Side-chain swaps in a nanobody against a Neisseria STAS-like protein

The target is a STAS-like domain-containing protein from Neisseria, or possibly one domain of it: MSDTVTLRIANYSNDPWGRNDEDNAKGLNGASFREKHLLPALEKSQTVIIDFNGLRDYLDSAFLGGVFVDLVKKNGFTYDQVRDRVKIHADFQYYPLTVGKILDLAESEQERLARLAQN

The starting nanobody, numbered sequentially along its chain, is: QVQLQESGGGLVQAGGSLRLSCAASGSISSSDPVGWYRQAPGKQRELVAAILDDGSIHYANSVKGRFTISRDNAANTVYLQMNSLKPEDTAVYYCNVLLRIRPGLLRQYWGQGTQVTVSS

Backbone model:
């Protein structure tokens, strides 16, 4: 297992968008990037850096949720594992802020639901 | 295509206040991220405040408690209220809007900037 690998989204598509195939079945979406590229990289490397530079347009929280949050919801990661093992390289601060926020919100919702289930 | 125009900058004494406005030539949705950035001479442009896709707000540590970002979507306008201004806040302030052009995809727009100068 190597220490670190970088995945640059612009190398896989000039026009990524959408959370999953319901949004963008013809091209690269958050789920297909996670399944085809991110998960295999996490099997080979302790840390994966996702590079968001080089795209003309920007990926919103739906795409980012399909990449980061769905590692927890669909692939058995914890939120701490995602934060520790999946890092962001982006000149534009929107990406780290938005990913940080959607992970925090998803984790808080998981904790809230767990507390409600105890009652 | 959207054009952004900042206004409200100027010269102010330390401790004073200014309110910046950023008028967009087209509609801005509540889910379109918006932000204010600033650039002082010889420095890189830095984030000051942002409203994200979900409406949550982020501030740079250097401005927390002094600056407030807000938006009026009916007026297609983003605001920055700047209180307790310091000489270190002197910079050109830029409005930033990310417009959703497709589900899951945003296009970035910048204004031309407005100068804020805080004298001691």
């Amino acid at each position: 297992m190597s220490d670190t690998v970088t995945l640059r989204i612009a190398n896989y598509s000039n026009d990524p968008w959408g959370r999953n195939d319901e949004d963008n079945a013809k091209g690269l979406n958050g789920a297909s990037f996670r399944e085809k590229h991110l998960l295999p990289a996490l099997e080979k490397s302790q840390t994966v850096i996702i590079d968001f530079n080089g795209l003309r347009d920007y990926l919103d929280s739906a795409f980012l949720g399909g990449v980061f949050v769905d590692l927890v919801k669909k692939n058995g990661f914890t939120y701490d594992q995602v934060r520790d093992r999946v890092k962001i390289h982006a000149d534009f601060q929107y990406y780290p802020l938005t990913v940080g926020k959607i992970l925090d919100l998803a984790e808080s919702e998981q904790e809230r639901l767990a507390r409600l289930a105890q009652n | 295509q959207v054009q952004l125009q900042e206004s409200g900058g100027g010269l102010v004494q330390a401790g004073g206040s200014l309110r910046l406005s950023c008028a967009a030539s087209g509609s801005i949705s509540s889910s379109d991220p918006v932000g204010w950035y600033r650039q002082a001479p010889g420095k890189q442009r830095e984030l000051v405040a942002a409203i994200l896709d979900d409406g949550s707000i982020h501030y740079a540590n250097s401005v927390k408690g002094r600056f407030t970002i807000s938006r009026d979507n009916a007026a297609n306008t983003v605001y920055l209220q700047m209180n307790s201004l310091k000489p270190e806040d002197t910079a050109v302030y830029y409005c930033n809007v990310l417009l959703r052009i497709r589900p899951g995809l945003l296009r970035q727009y910048w204004g031309q900037g407005t100068q804020v100068t805080v004298s001691s």

All structures and binding effects here are computed predictions, not experimental findings.

1. The first candidate is R107Y. In the binder's CDR3, R107 forms a salt bridge with target D57 while lying near the like-charged target R56. The variant is predicted to bind far less tightly than the starting design, which is kept. Tyrosine still rests against D57 but cannot pair with its charge, and binder D53 loses contacts with target S61 and Y94. The salt bridge probably outweighs any repulsion from R56.

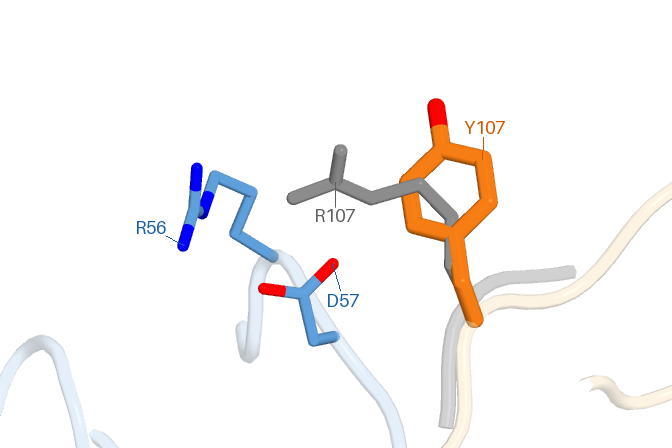
R107Y beside target R56 and D57, with the old side chain gray, the new one orange and target residues blue. Here and below, any dashes link polar atoms that lie close in one sampled model; the text follows the consensus of the predictions, so the two can differ.

2. Next comes Q108P, at a CDR3 glutamine that lies against target Y58 and hydrogen-bonds to it. The swap leaves predicted binding essentially unaltered and is not kept. Proline retains the packing without the hydrogen bond. Binder L47 and W110 gain contacts with target Q93 and F92, while binder D53 loses some packing. The hydrogen bond appears dispensable or compensated.

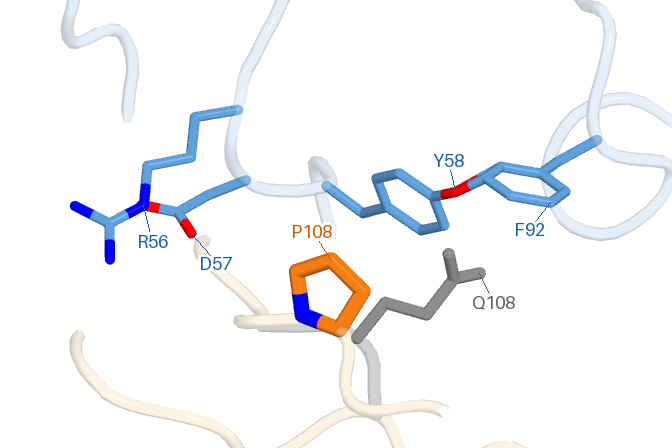
Q108P with target R56, D57, Y58 and F92.

3. I101L changes a CDR3 residue that only grazes target D57. With it in place, modelled binding is weaker than for the best design so far, so isoleucine stays. Leucine grazes D57 just as lightly, and the contacts do not explain the loss.

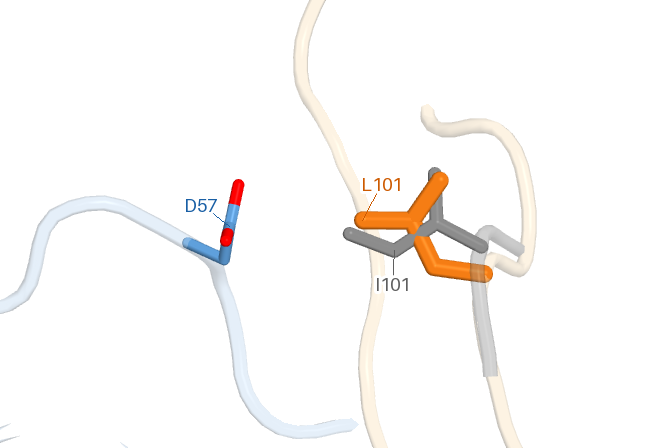
I101L near target D57.

4. D53T lies in CDR2. The aspartate nestles against target S61 and Y94, hydrogen-bonding to both and to the S61 backbone, close to the like-charged target D60. The swap is expected to leave the complex about as strong as before and is set aside. Threonine makes no lasting target contact, and binder R102 and G104 each lose an interaction. Relief of repulsion and new packing by binder L47, D54 and W110 may offset these losses.

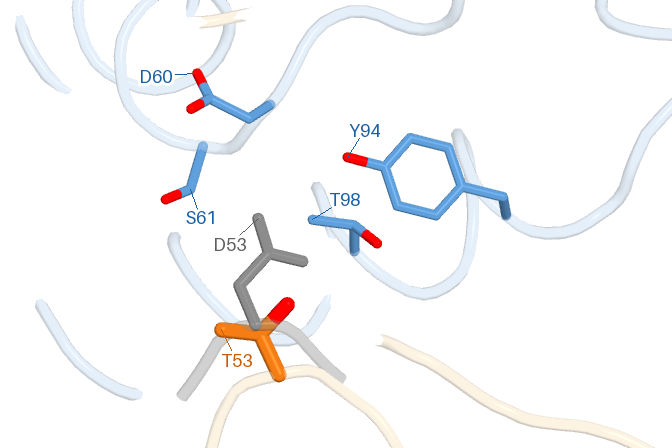
D53T with target D60, S61, Y94 and T98.

5. D53N replaces the same aspartate, beside target S61 and Y94, with its neutral amide. After this swap, predicted affinity is lower, and aspartate remains. Asparagine leaves those partners to hydrogen-bond with target K101, which also gains a salt bridge from binder D54. Binder G104 loses a hydrogen bond to target D60. Removing the charge is evidently no benefit in itself, though the contacts leave unclear why threonine fares better.

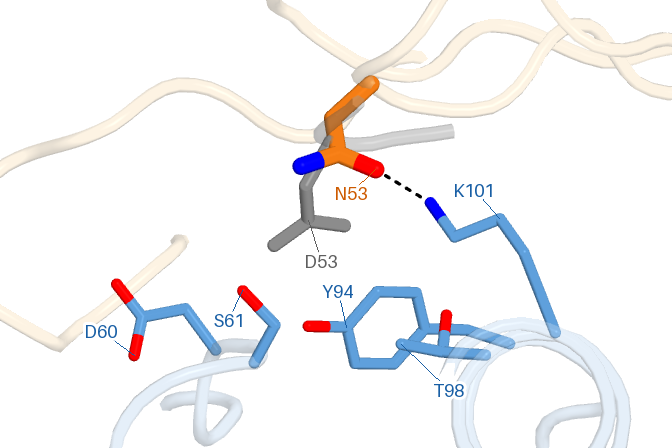
D53N with target D60, S61, Y94, T98 and K101.

6. R102I swaps a CDR3 arginine that forms a salt bridge with target D15 and leans on target W17. The variant is predicted to bind about as tightly as the best design so far and is not adopted. Isoleucine only brushes W17, and the salt bridge is gone. That charge pair seems to contribute little, perhaps because water competes for it.

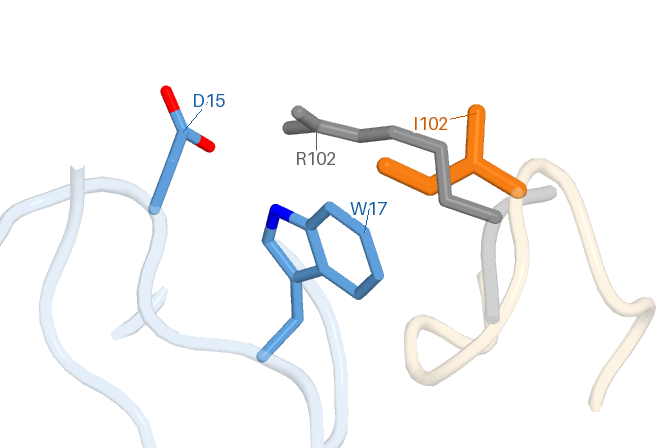
R102I beside target D15 and W17.

7. L98I alters a CDR3 leucine that sits against the rings of target F92 and Y94. The computed result is much weaker binding, and the swap is dropped. Isoleucine keeps Y94 but loses F92, while binder D53 trades contacts with target S61 for a salt bridge to target K101. Branching nearer the backbone probably fits these rings poorly and shifts the binder.

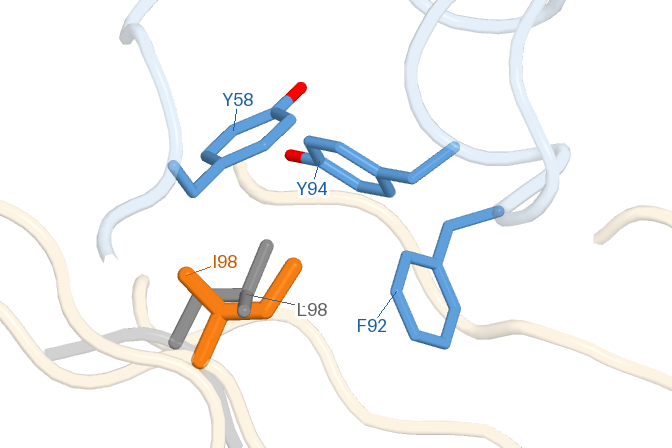
L98I with target Y58, F92 and Y94.

8. L98F puts an aromatic ring in place of the same leucine, next to target F92 and Y94. Predicted binding is weaker than for the best design so far, so leucine is retained. Phenylalanine touches target Y58 and Y94 but misses F92, and binder D53 loses its contacts with Y94. Shape appears to matter here beyond hydrophobicity alone.

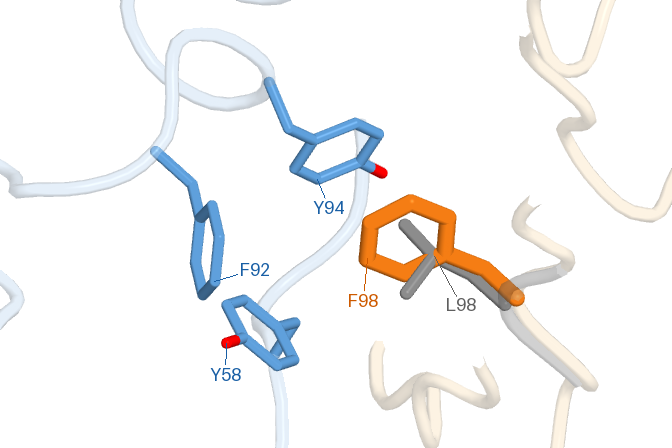
L98F with target Y58, F92 and Y94.

9. L98P again replaces the leucine contacting target F92 and Y94. It is expected to weaken the complex greatly and is discarded. The modelled arrangement is too uncertain for new contacts to be assigned. Proline has less reach and no backbone NH, so it may disturb both the packing and the base of CDR3.

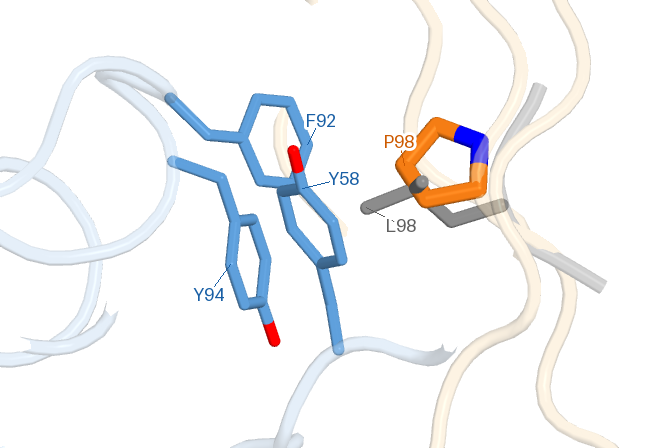
L98P with target Y58, F92 and Y94.

10. L52M changes a CDR2 leucine that rests on L97 and K101 of a target helix. Predicted affinity is far lower afterwards, and leucine stays. Methionine leaves both partners for target Y94, and binder D53 loses contacts with target S61, although binder D54 gains a salt bridge to K101. Branched leucine probably seats CDR2 on the helix better than a flexible, unbranched chain does.

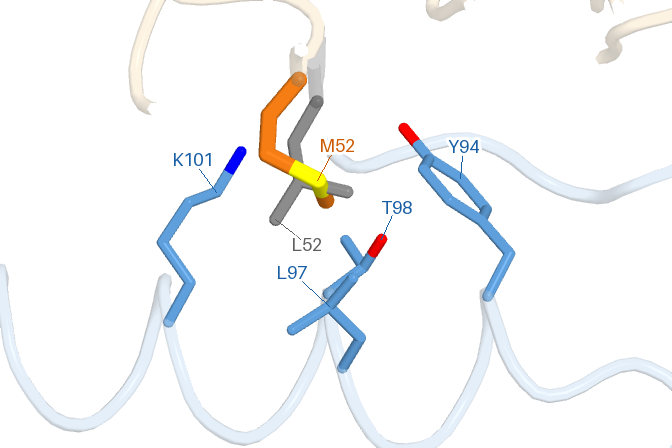
L52M with target Y94, L97, T98 and K101.

11. D53E lengthens, by one methylene, the CDR2 acid that hydrogen-bonds to target S61 and Y94. The variant is predicted to bind more tightly and becomes the best design so far. Glutamate preserves the hydrogen bonds, including that to the S61 backbone, and lies against S61 and target D60. Its extra reach may let the carboxylate accept these bonds with less strain, despite the like charge nearby.

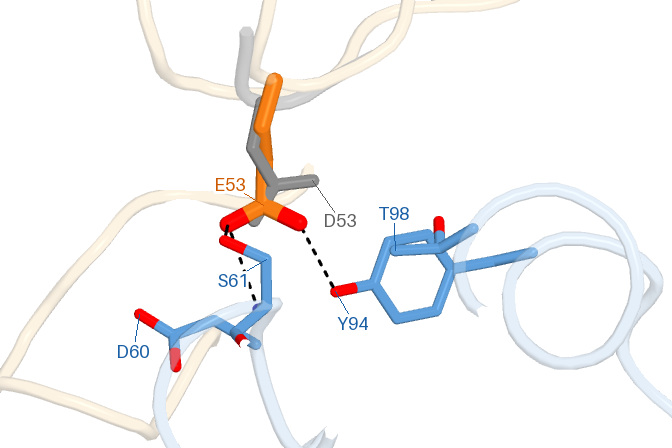
D53E with target D60, S61, Y94 and T98.

12. G104M, made on the design carrying E53, replaces a CDR3 glycine whose backbone hydrogen-bonds to target D60. The swap produces tighter modelled binding and is carried forward. Those hydrogen bonds disappear, but methionine settles among target W17, G18, D23, D60 and A62. Binder R102, P103 and L105 lose contact with W17, while binder Q108 and W110 gain target F92. The flexible nonpolar chain probably fills a hollow that glycine leaves empty.

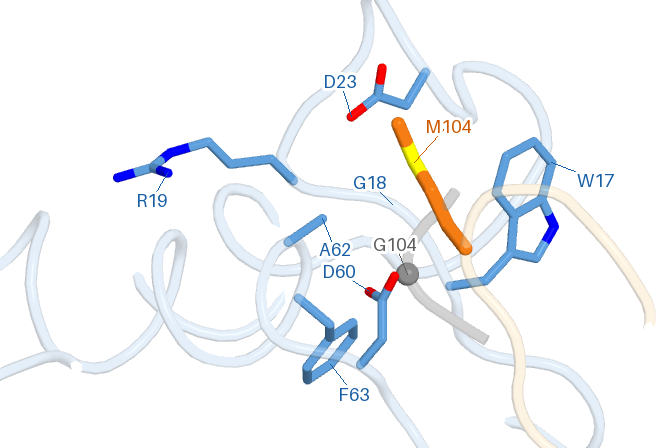
G104M among target W17, G18, D23, D60 and A62.

13. L106K is tried on the design carrying E53 and M104. This CDR3 leucine contacts target Y58, D60 and Y94 and forms a backbone-to-backbone hydrogen bond with Y58. With lysine in place, predicted binding is far weaker, and the swap is rejected. The Y58 interactions survive, but the side chain loses D60 and Y94, and framework contacts rearrange, with binder Y37 moving from target F92 to Y94. A charge is probably costly to bury here, even near an acid.

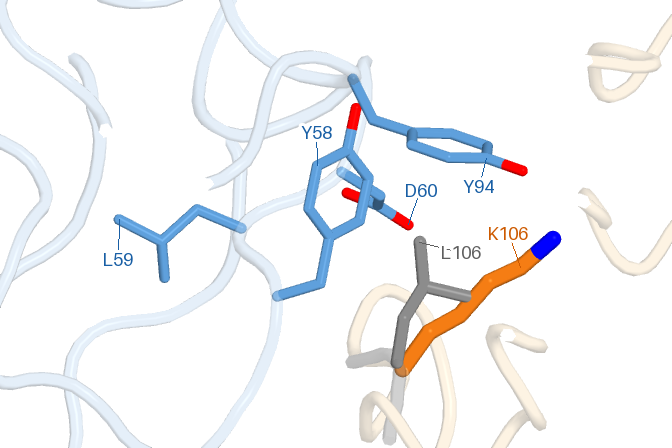
L106K with target Y58, L59, D60 and Y94.

14. S56T adds a methyl group to a CDR2 serine that touches target K101. It is expected to leave binding about the same and is not kept. Threonine maintains the contact and adds a hydrogen bond to K101, which may be worth little because water can satisfy the lysine equally well.

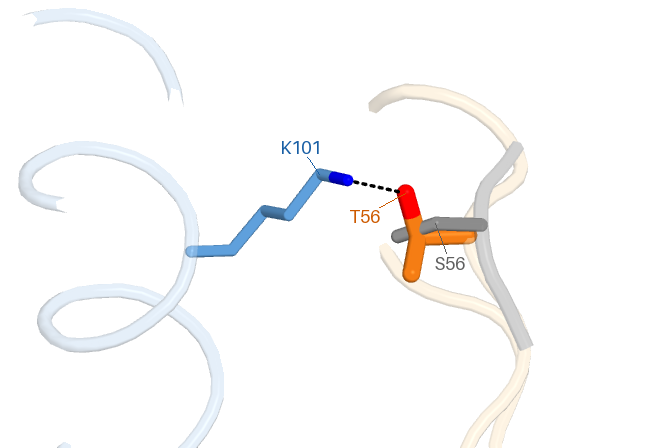
S56T beside target K101.

15. E53K reverses the charge of the CDR2 glutamate that hydrogen-bonds to target S61 and Y94 beside target D60. After the swap, computed affinity is much lower, so glutamate stays. Lysine makes only glancing contact with S61 and no salt bridge with D60, and binder N96 and L98 lose target F92. Lysine cannot accept hydrogen bonds with its charged tip, which likely matters more than complementing D60.

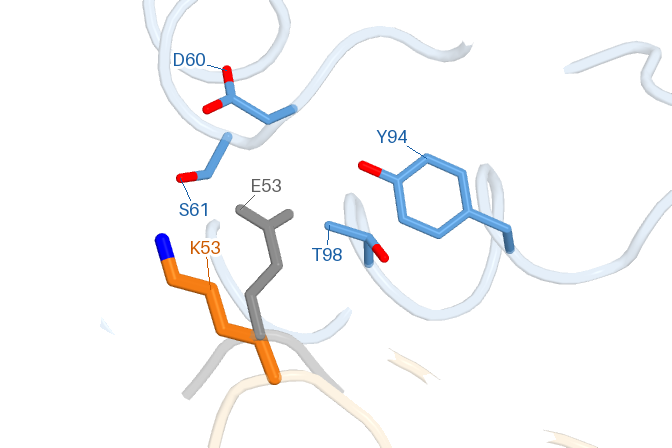
E53K with target D60, S61, Y94 and T98.

16. L106M replaces the CDR3 leucine lying against target Y58, D60 and Y94. The variant is predicted to bind about as tightly as the best design so far, which stands. Methionine reproduces all these contacts and the backbone hydrogen bond to Y58. Together with the lysine result, this suggests that the site needs a nonpolar chain but allows some variation in shape.

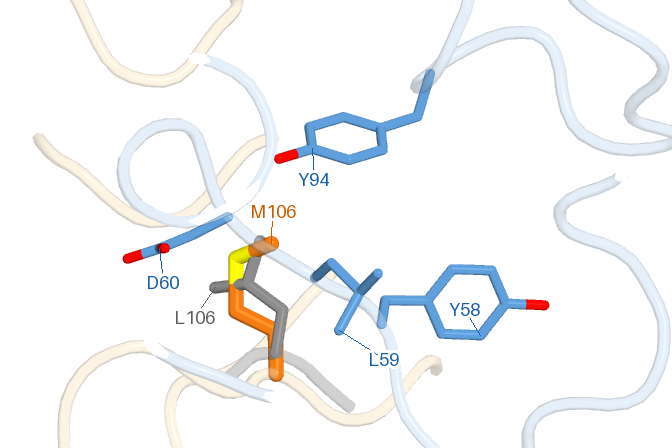
L106M with target Y58, L59, D60 and Y94.

The best design overall carries D53E and G104M. It has a confidently modelled interface and is predicted to bind far better than the starting nanobody: QVQLQESGGGLVQAGGSLRLSCAASGSISSSDPVGWYRQAPGKQRELVAAILEDGSIHYANSVKGRFTISRDNAANTVYLQMNSLKPEDTAVYYCNVLLRIRPMLLRQYWGQGTQVTVSS

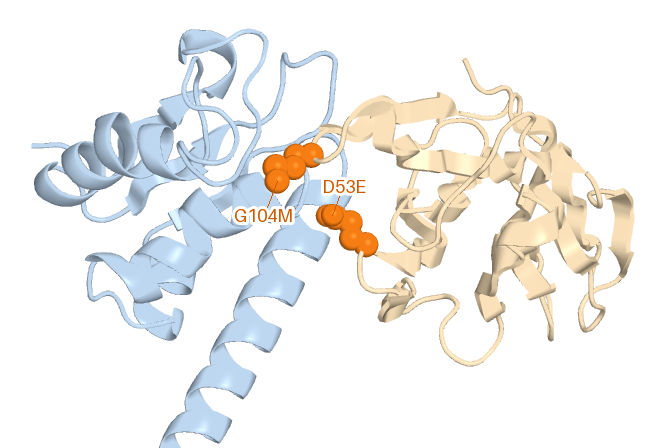
The final complex, with the target pale blue, the binder pale orange and the changed side chains E53 and M104 as orange spheres.

Against this target, the predictions favor well-fitted nonpolar side chains around Y58, F92, Y94 and L97. On the binder, that means leucine at 98 and 52, and leucine or methionine at 106, whose backbone pairs with target Y58. They also favor methionine at binder 104 to fill the space by target W17 and A62, glutamate at 53 to hydrogen-bond with target S61 and Y94, and arginine at 107 to pair with target D57. Isoleucine is preferred to leucine at binder 101 for reasons that remain unclear, while 56, 102 and 108 each tolerate the swap tried. The predictions argue against reshaping the leucines at 52 and 98, giving up the salt bridge at 107, or placing lysine at 53 or 106 merely because target D60 is close.